Q: What chemical problem does this site pose for an antibody?

A: The target, UPF0250 protein E2O56_02265 from Pseudomonadota, presents aromatic and aliphatic side chains among charged and polar ones. A binder has to cover the oily surface while leaving polar groups a partner or access to water. Every structure and effect described here comes from a computed prediction of the interface, not from measurement.

Q: The target sequence is: MSKQESVFEFPCEFPIKVVGKAAPSFQTTIMDIVRRHVPDLTEDSVRSTGSKKGKFVSLTITIVATGREQLDSIYRDLSSCDSVLMAL

The starting antibody Fv is: VH: EVQLVESGGGLVKPGGSLRLSCAASGFTFSEYWMSWVRQTPEKRLEWVATINNGGSTTYFPDSVQGRFTISRDNAKNSLYLQMNSLRAEDTAVYYCARLQMLVSVNGLDSWGQGTTVTVSS VL: DIVMTQTPLSLSVTPGQPASISCKSSQSSVDSEGLSSVNWYLQKPGQSPQLLIYLVSNRFSGVPDRFSGSGSGTDFTLKISRVEAEDVGVYYCLQIHVTLLTFGGGTKVEIK

HC and LC mark its heavy and light chains, each numbered sequentially. What happens with HC p.Asn53Thr and HC p.Val103Pro?

A: This variant outperforms the start in silico and becomes the baseline. In CDR-H2, HC Asn53 hydrogen-bonds to target Ser80, which threonine only grazes. In CDR-H3, proline keeps valine's contacts with target Phe8, Phe14 and Tyr75, but loses Leu71 and, lacking an amide hydrogen, the backbone bond to Asp72. HC Ser104 also releases target Asp72, and HC Leu102 leaves target Arg76. These losses don't explain the gain. Proline may stiffen the loop, but neither mutation is isolated.

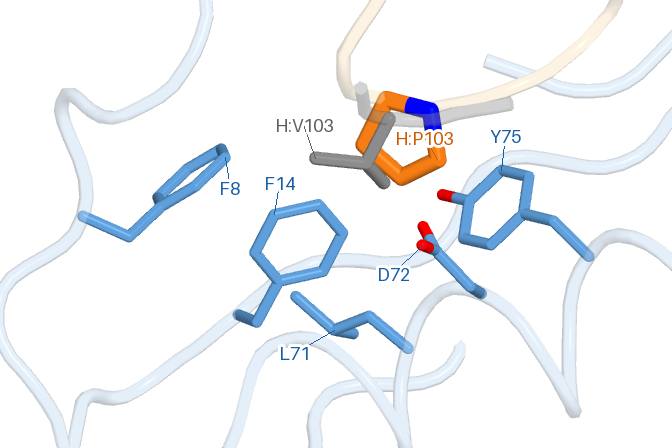
HC p.Val103Pro, with the old side chain gray, the new one orange, and target Phe8, Phe14, Leu71, Asp72 and Tyr75 blue. The close-ups each come from a single predicted structure, whose polar contacts are dashed; the text counts only contacts that most of the models share.

Q: How about HC p.Pro103Asp with LC p.Tyr54Phe?

A: The pair underperforms the baseline by a wide margin in silico. No reliable pose emerges, so the new contacts are unknown. HC Pro103 lies against target aromatic rings, while framework LC Tyr54 has no consistent partner. The cost of burying a carboxylate among those rings is a plausible cause.

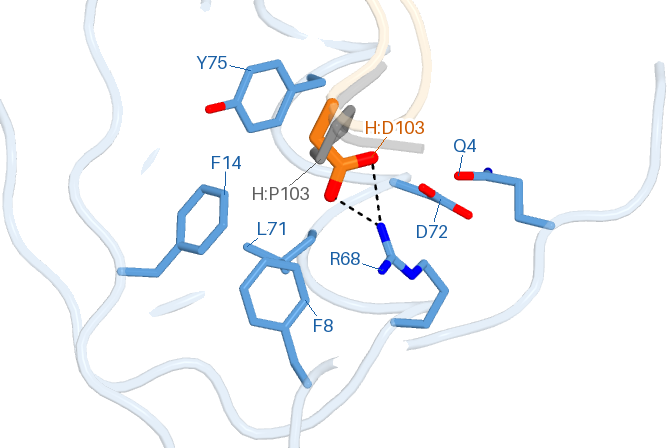
HC p.Pro103Asp, with target residues including Phe8, Phe14, Asp72 and Tyr75.

Q: And HC p.Trp33Leu with LC p.Thr99Met?

A: In silico, this variant underperforms. HC Trp33 in CDR-H1 hydrogen-bonds to the backbone of target Ser79 and rests on Leu85; leucine has no side-chain donor and merely brushes Ser79. HC Tyr59 loses target Leu85 too. LC Met99 keeps target Leu85 and adds Met86, and HC Thr53 gains a bond to target Ser80, apparently without compensating.

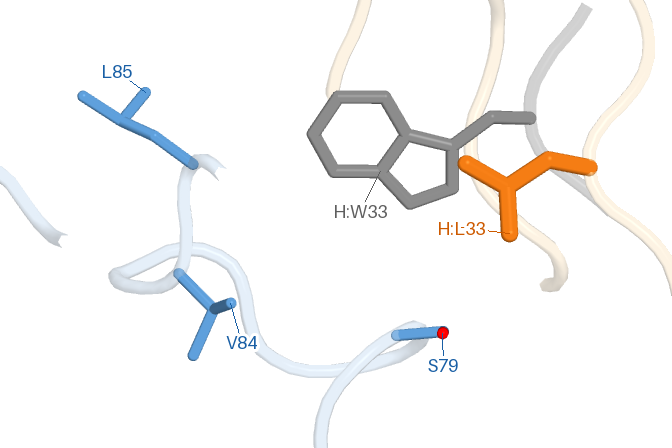
HC p.Trp33Leu, with target Ser79, Val84 and Leu85.

Q: What does HC p.Leu99Tyr do?

A: It outperforms the baseline in silico and is carried forward. Neither residue at this CDR-H3 position steadily touches the target. However, HC Asn106 gains a hydrogen bond to the backbone of target Ala87 and contact with Leu88, while LC Glu33 and LC Leu35 lose contact with target Ser51 and Val18, respectively. The ring may act indirectly by shaping CDR-H3.

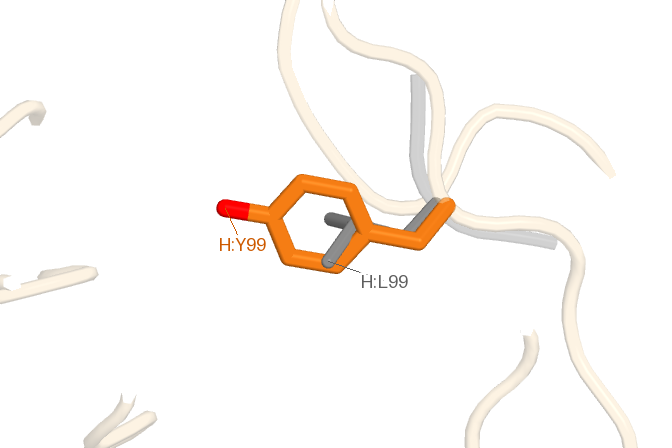
HC p.Leu99Tyr, with no target residue close enough to draw.

Q: What about HC p.Asn52Arg?

A: It ties the baseline in silico and is not kept. Asparagine hydrogen-bonds to target Asp82. Arginine instead lies against that residue and bonds to the backbone of target Cys81 and Val84, while HC Ser56 loses its bond to Asp82. No salt bridge appears, and the exchange seems even.

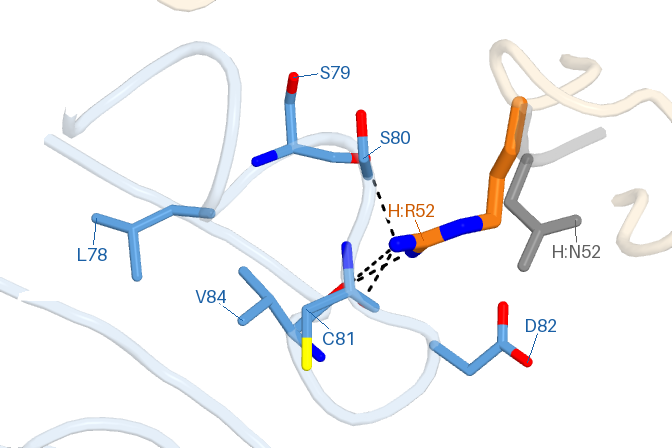
HC p.Asn52Arg, with target residues including Cys81, Asp82 and Val84.

Q: How do HC p.Met101Ala and LC p.Ser37Trp fare?

A: They underperform heavily in silico. Methionine rests against target Ser79, which alanine hardly reaches, while tryptophan presses on target Leu88, which serine only skims. The pose shifts: new contacts form with target Met86, Arg47 and the Leu85 backbone, but HC Asn52, LC Leu35 and LC Val98 lose target Asp82, Val19 and Leu85, respectively. Removing bulk in one place and adding it in another may unseat the antibody.

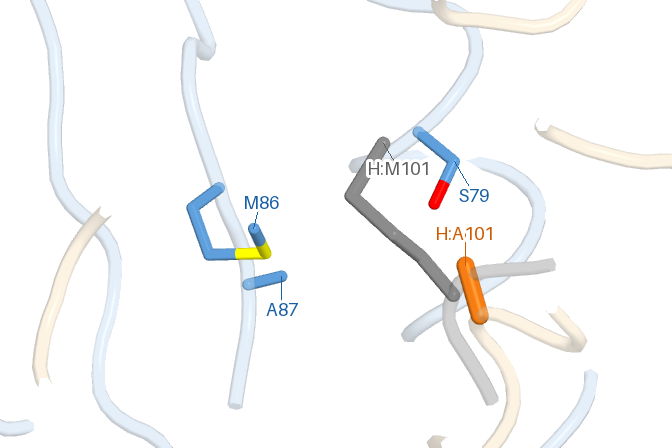
HC p.Met101Ala, with target Ser79, Met86 and Ala87.

Q: And HC p.Ser104Arg?

A: The in silico result is essentially unchanged, so serine stays. It has no stable target contact in this baseline, whereas arginine reaches target Phe8. That contact may be too peripheral to repay the cost of ordering a long side chain.

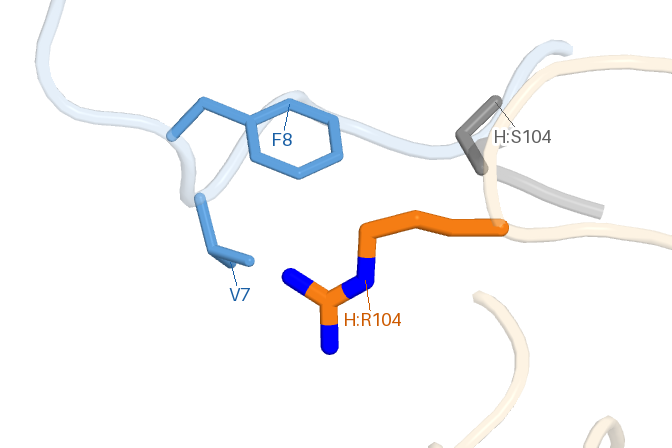
HC p.Ser104Arg, with the old binder laid onto the new pose beside target Val7 and Phe8.

Q: What comes of HC p.Ser56Glu with LC p.Leu35Met?

A: The variant is level with the baseline in silico and is set aside. Glutamate replaces serine's hydrogen bond to target Asp82 with a contact between like charges. In CDR-L1, methionine extends leucine's contact with target Val19 to Lys17, Val18 and Leu88, although HC Asn106 loses Leu88. Broader packing may offset the repulsion.

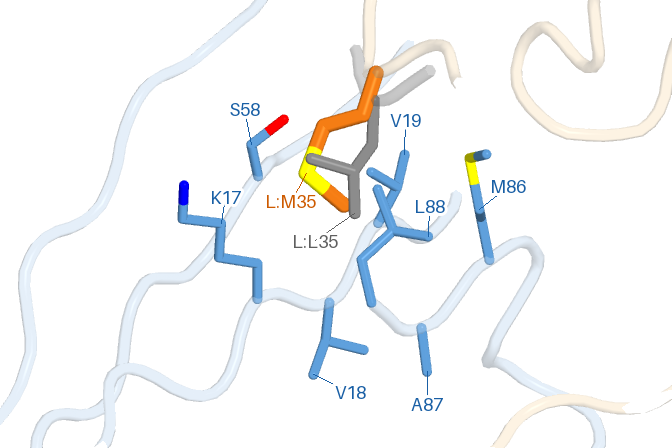
LC p.Leu35Met, with target residues including Lys17, Val18, Val19 and Leu88.

Q: What about LC p.Val98Asn?

A: It makes no clear difference in silico, and valine stays. In CDR-L3, valine nestles against target Val19, Phe56 and Leu85, which asparagine touches only lightly. LC Leu35 gains target Val18, and HC Asn106 loses target Leu88. Looser packing seems tolerable with this neutral replacement.

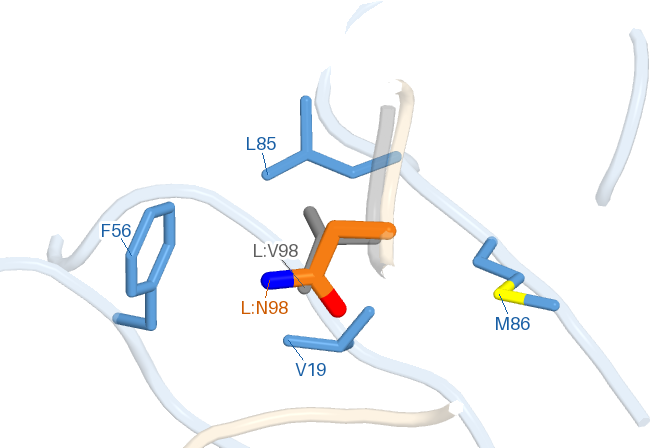
LC p.Val98Asn, with target Val19, Phe56, Leu85 and Met86.

Q: And HC p.Val105Ile with LC p.Val98Ala?

A: This pair greatly underperforms in silico. Alanine gives up valine's packing, just grazing target Leu85 and Met86. Neither residue at HC 105 has a steady target contact, yet neighboring HC Asn106 loses its bond to the target Ala87 backbone. Since asparagine also loosens packing at LC 98 without penalty, alanine's smaller size or a disturbed CDR-H3 may matter.

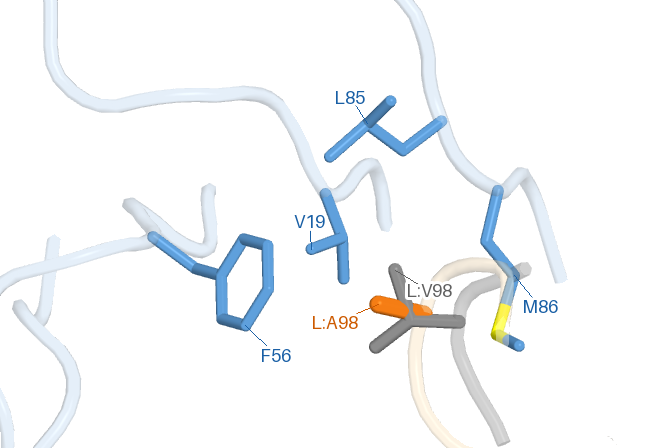
LC p.Val98Ala, with target Val19, Phe56, Leu85 and Met86.

Q: How about LC p.Leu35Asp with LC p.Val98Glu?

A: In silico, the variant underperforms sharply. Aspartate trades leucine's contact with target Val19 for a hydrogen bond to Ser58. Glutamate keeps target Phe56 but loses Val19 and Leu85, while LC Asp31 picks up target Lys52. Carboxylates beside this nonpolar patch probably pay dearly for shedding water.

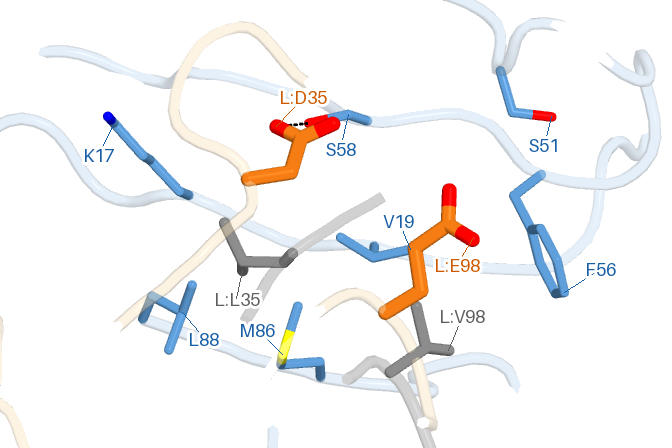
LC p.Leu35Asp and LC p.Val98Glu, with target residues including Val19, Phe56 and Ser58.

Q: What happens with HC p.Thr57Glu and LC p.Leu35Asn?

A: Together they outperform in silico, and both join the baseline. HC Thr57 only brushes target Asp82, whereas glutamate forms a salt bridge with target Lys21. Asparagine preserves leucine's contact with target Val19. HC Pro103 and LC Glu33 regain packing against target Phe8 and Ser51, respectively, while HC Asn106 loses target Leu88. The charge pair is a plausible contributor, though the mutations' effects cannot be separated.

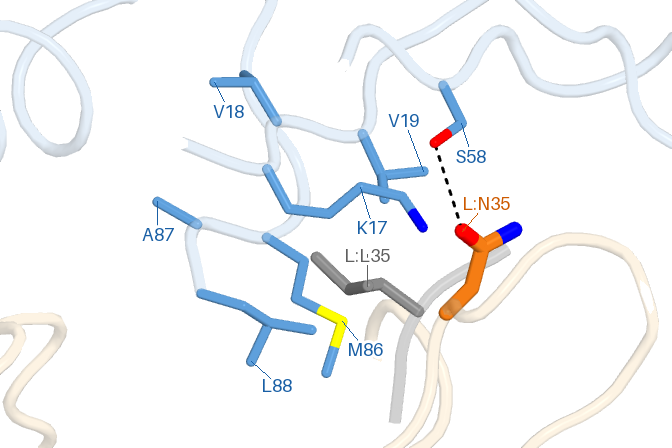
LC p.Leu35Asn, with target residues including Lys17, Val19 and Leu88.

Q: And LC p.Gly34Arg?

A: It roughly matches the baseline in silico and is not adopted. Glycine's backbone hydrogen-bonds to target Lys17; arginine instead leans on target Thr49. LC Glu33 loses target Ser51 and its bond to the Lys52 backbone. The contacts don't explain why these losses cost so little.

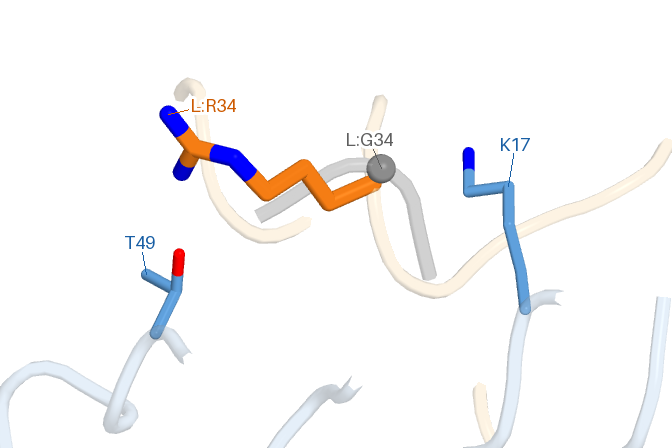
LC p.Gly34Arg, with target Lys17 and Thr49.

Q: What do HC p.Glu31Asp and LC p.Ser36Leu do?

A: Performance holds steady in silico, and neither is kept. Either acid at HC 31 only skims target Arg76 and Ser79, and either residue at LC 36 scarcely meets target Met86 and Leu88. Both positions appear peripheral.

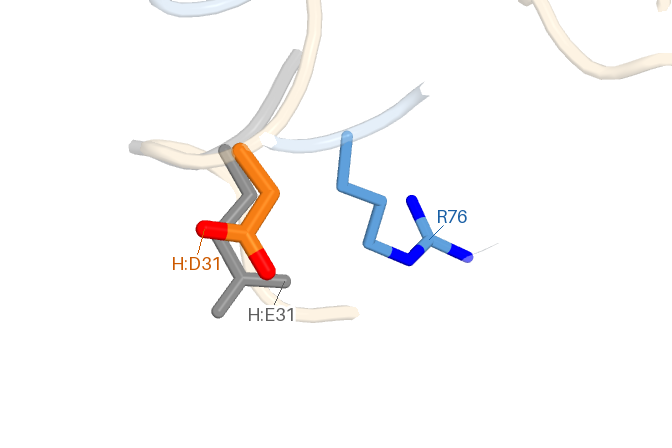
HC p.Glu31Asp, with target Arg76.

Q: What about HC p.Leu102Phe with LC p.Val98Asn?

A: The combination underperforms severely in silico. Leucine sits against target Tyr75 and valine against target Val19, Phe56 and Leu85, but the new pose is too uncertain to read. Because LC p.Val98Asn alone is neutral on an earlier baseline, suspicion falls on phenylalanine crowding the target helix, although a joint effect remains possible.

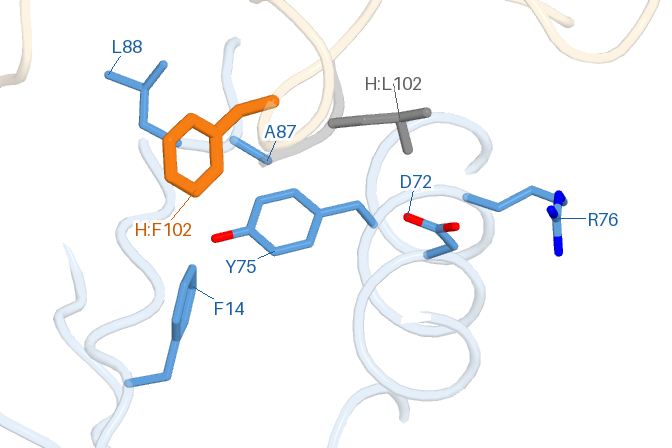
HC p.Leu102Phe, with target residues including Asp72, Tyr75 and Arg76.

Q: And HC p.Thr53Pro with LC p.Glu33Lys?

A: This variant underperforms in silico. Proline, like threonine, only grazes target Ser79 and Ser80. LC Glu33 bonds through its backbone to target Lys17, touches Ser51 and bonds to the Lys52 backbone; lysine holds none of these contacts. A positive charge probably suits this lysine-bearing edge poorly, though proline may contribute.

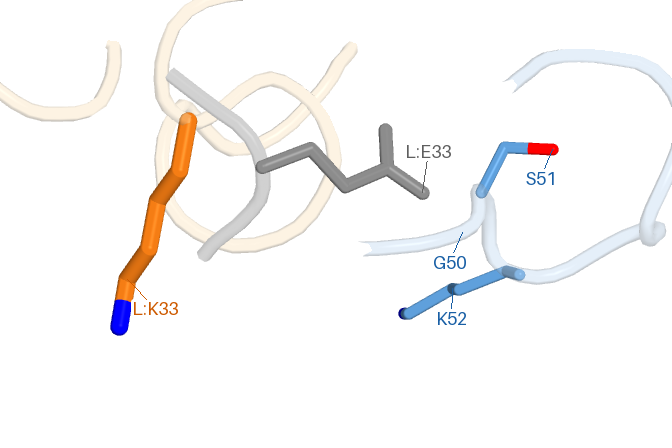
LC p.Glu33Lys, with target Gly50, Ser51 and Lys52.

Q: Which design comes out best overall?

A: The one carrying HC p.Asn53Thr, HC p.Thr57Glu, HC p.Leu99Tyr, HC p.Val103Pro and LC p.Leu35Asn. It far outperforms the start in silico, with a confidently predicted interface.

Its sequence is: VH: EVQLVESGGGLVKPGGSLRLSCAASGFTFSEYWMSWVRQTPEKRLEWVATINTGGSETYFPDSVQGRFTISRDNAKNSLYLQMNSLRAEDTAVYYCARYQMLPSVNGLDSWGQGTTVTVSS VL: DIVMTQTPLSLSVTPGQPASISCKSSQSSVDSEGNSSVNWYLQKPGQSPQLLIYLVSNRFSGVPDRFSGSGSGTDFTLKISRVEAEDVGVYYCLQIHVTLLTFGGGTKVEIK

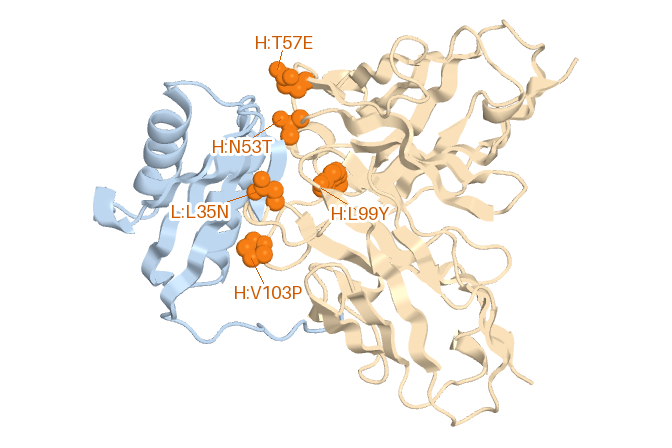
The whole final complex, with the target pale blue, the binder pale orange and side chains that differ from the start as orange spheres.

Q: So what does this target want from a binder?

A: The predictions favor a nonpolar center. HC Pro103 meets target Phe8, Phe14 and Tyr75, HC Leu102 adjoins Tyr75, and HC Met101 and LC Ile96 cover target Met86. HC Trp33, HC Tyr59, LC Val98 and LC Thr99 surround target Leu85, with the tryptophan also bonding to the target backbone. Tyrosine is favored at HC 99 despite lacking direct contact.

Around that center, they favor matched polar groups: HC Asn52 and HC Ser56 for target Asp82, HC Glu57 for target Lys21, HC Asn106 for the target Ala87 backbone, and LC Glu33 near target Lys17 and Lys52. Neutral side chains at LC 35 keep contact with target Val19.

The warnings come from paired mutations and are therefore tentative. The predictions disfavor acids at HC 103, LC 35 and LC 98, lysine at LC 33, shrinking HC Trp33, HC Met101 or LC Val98, and added bulk at HC 102, HC 105 or LC 37.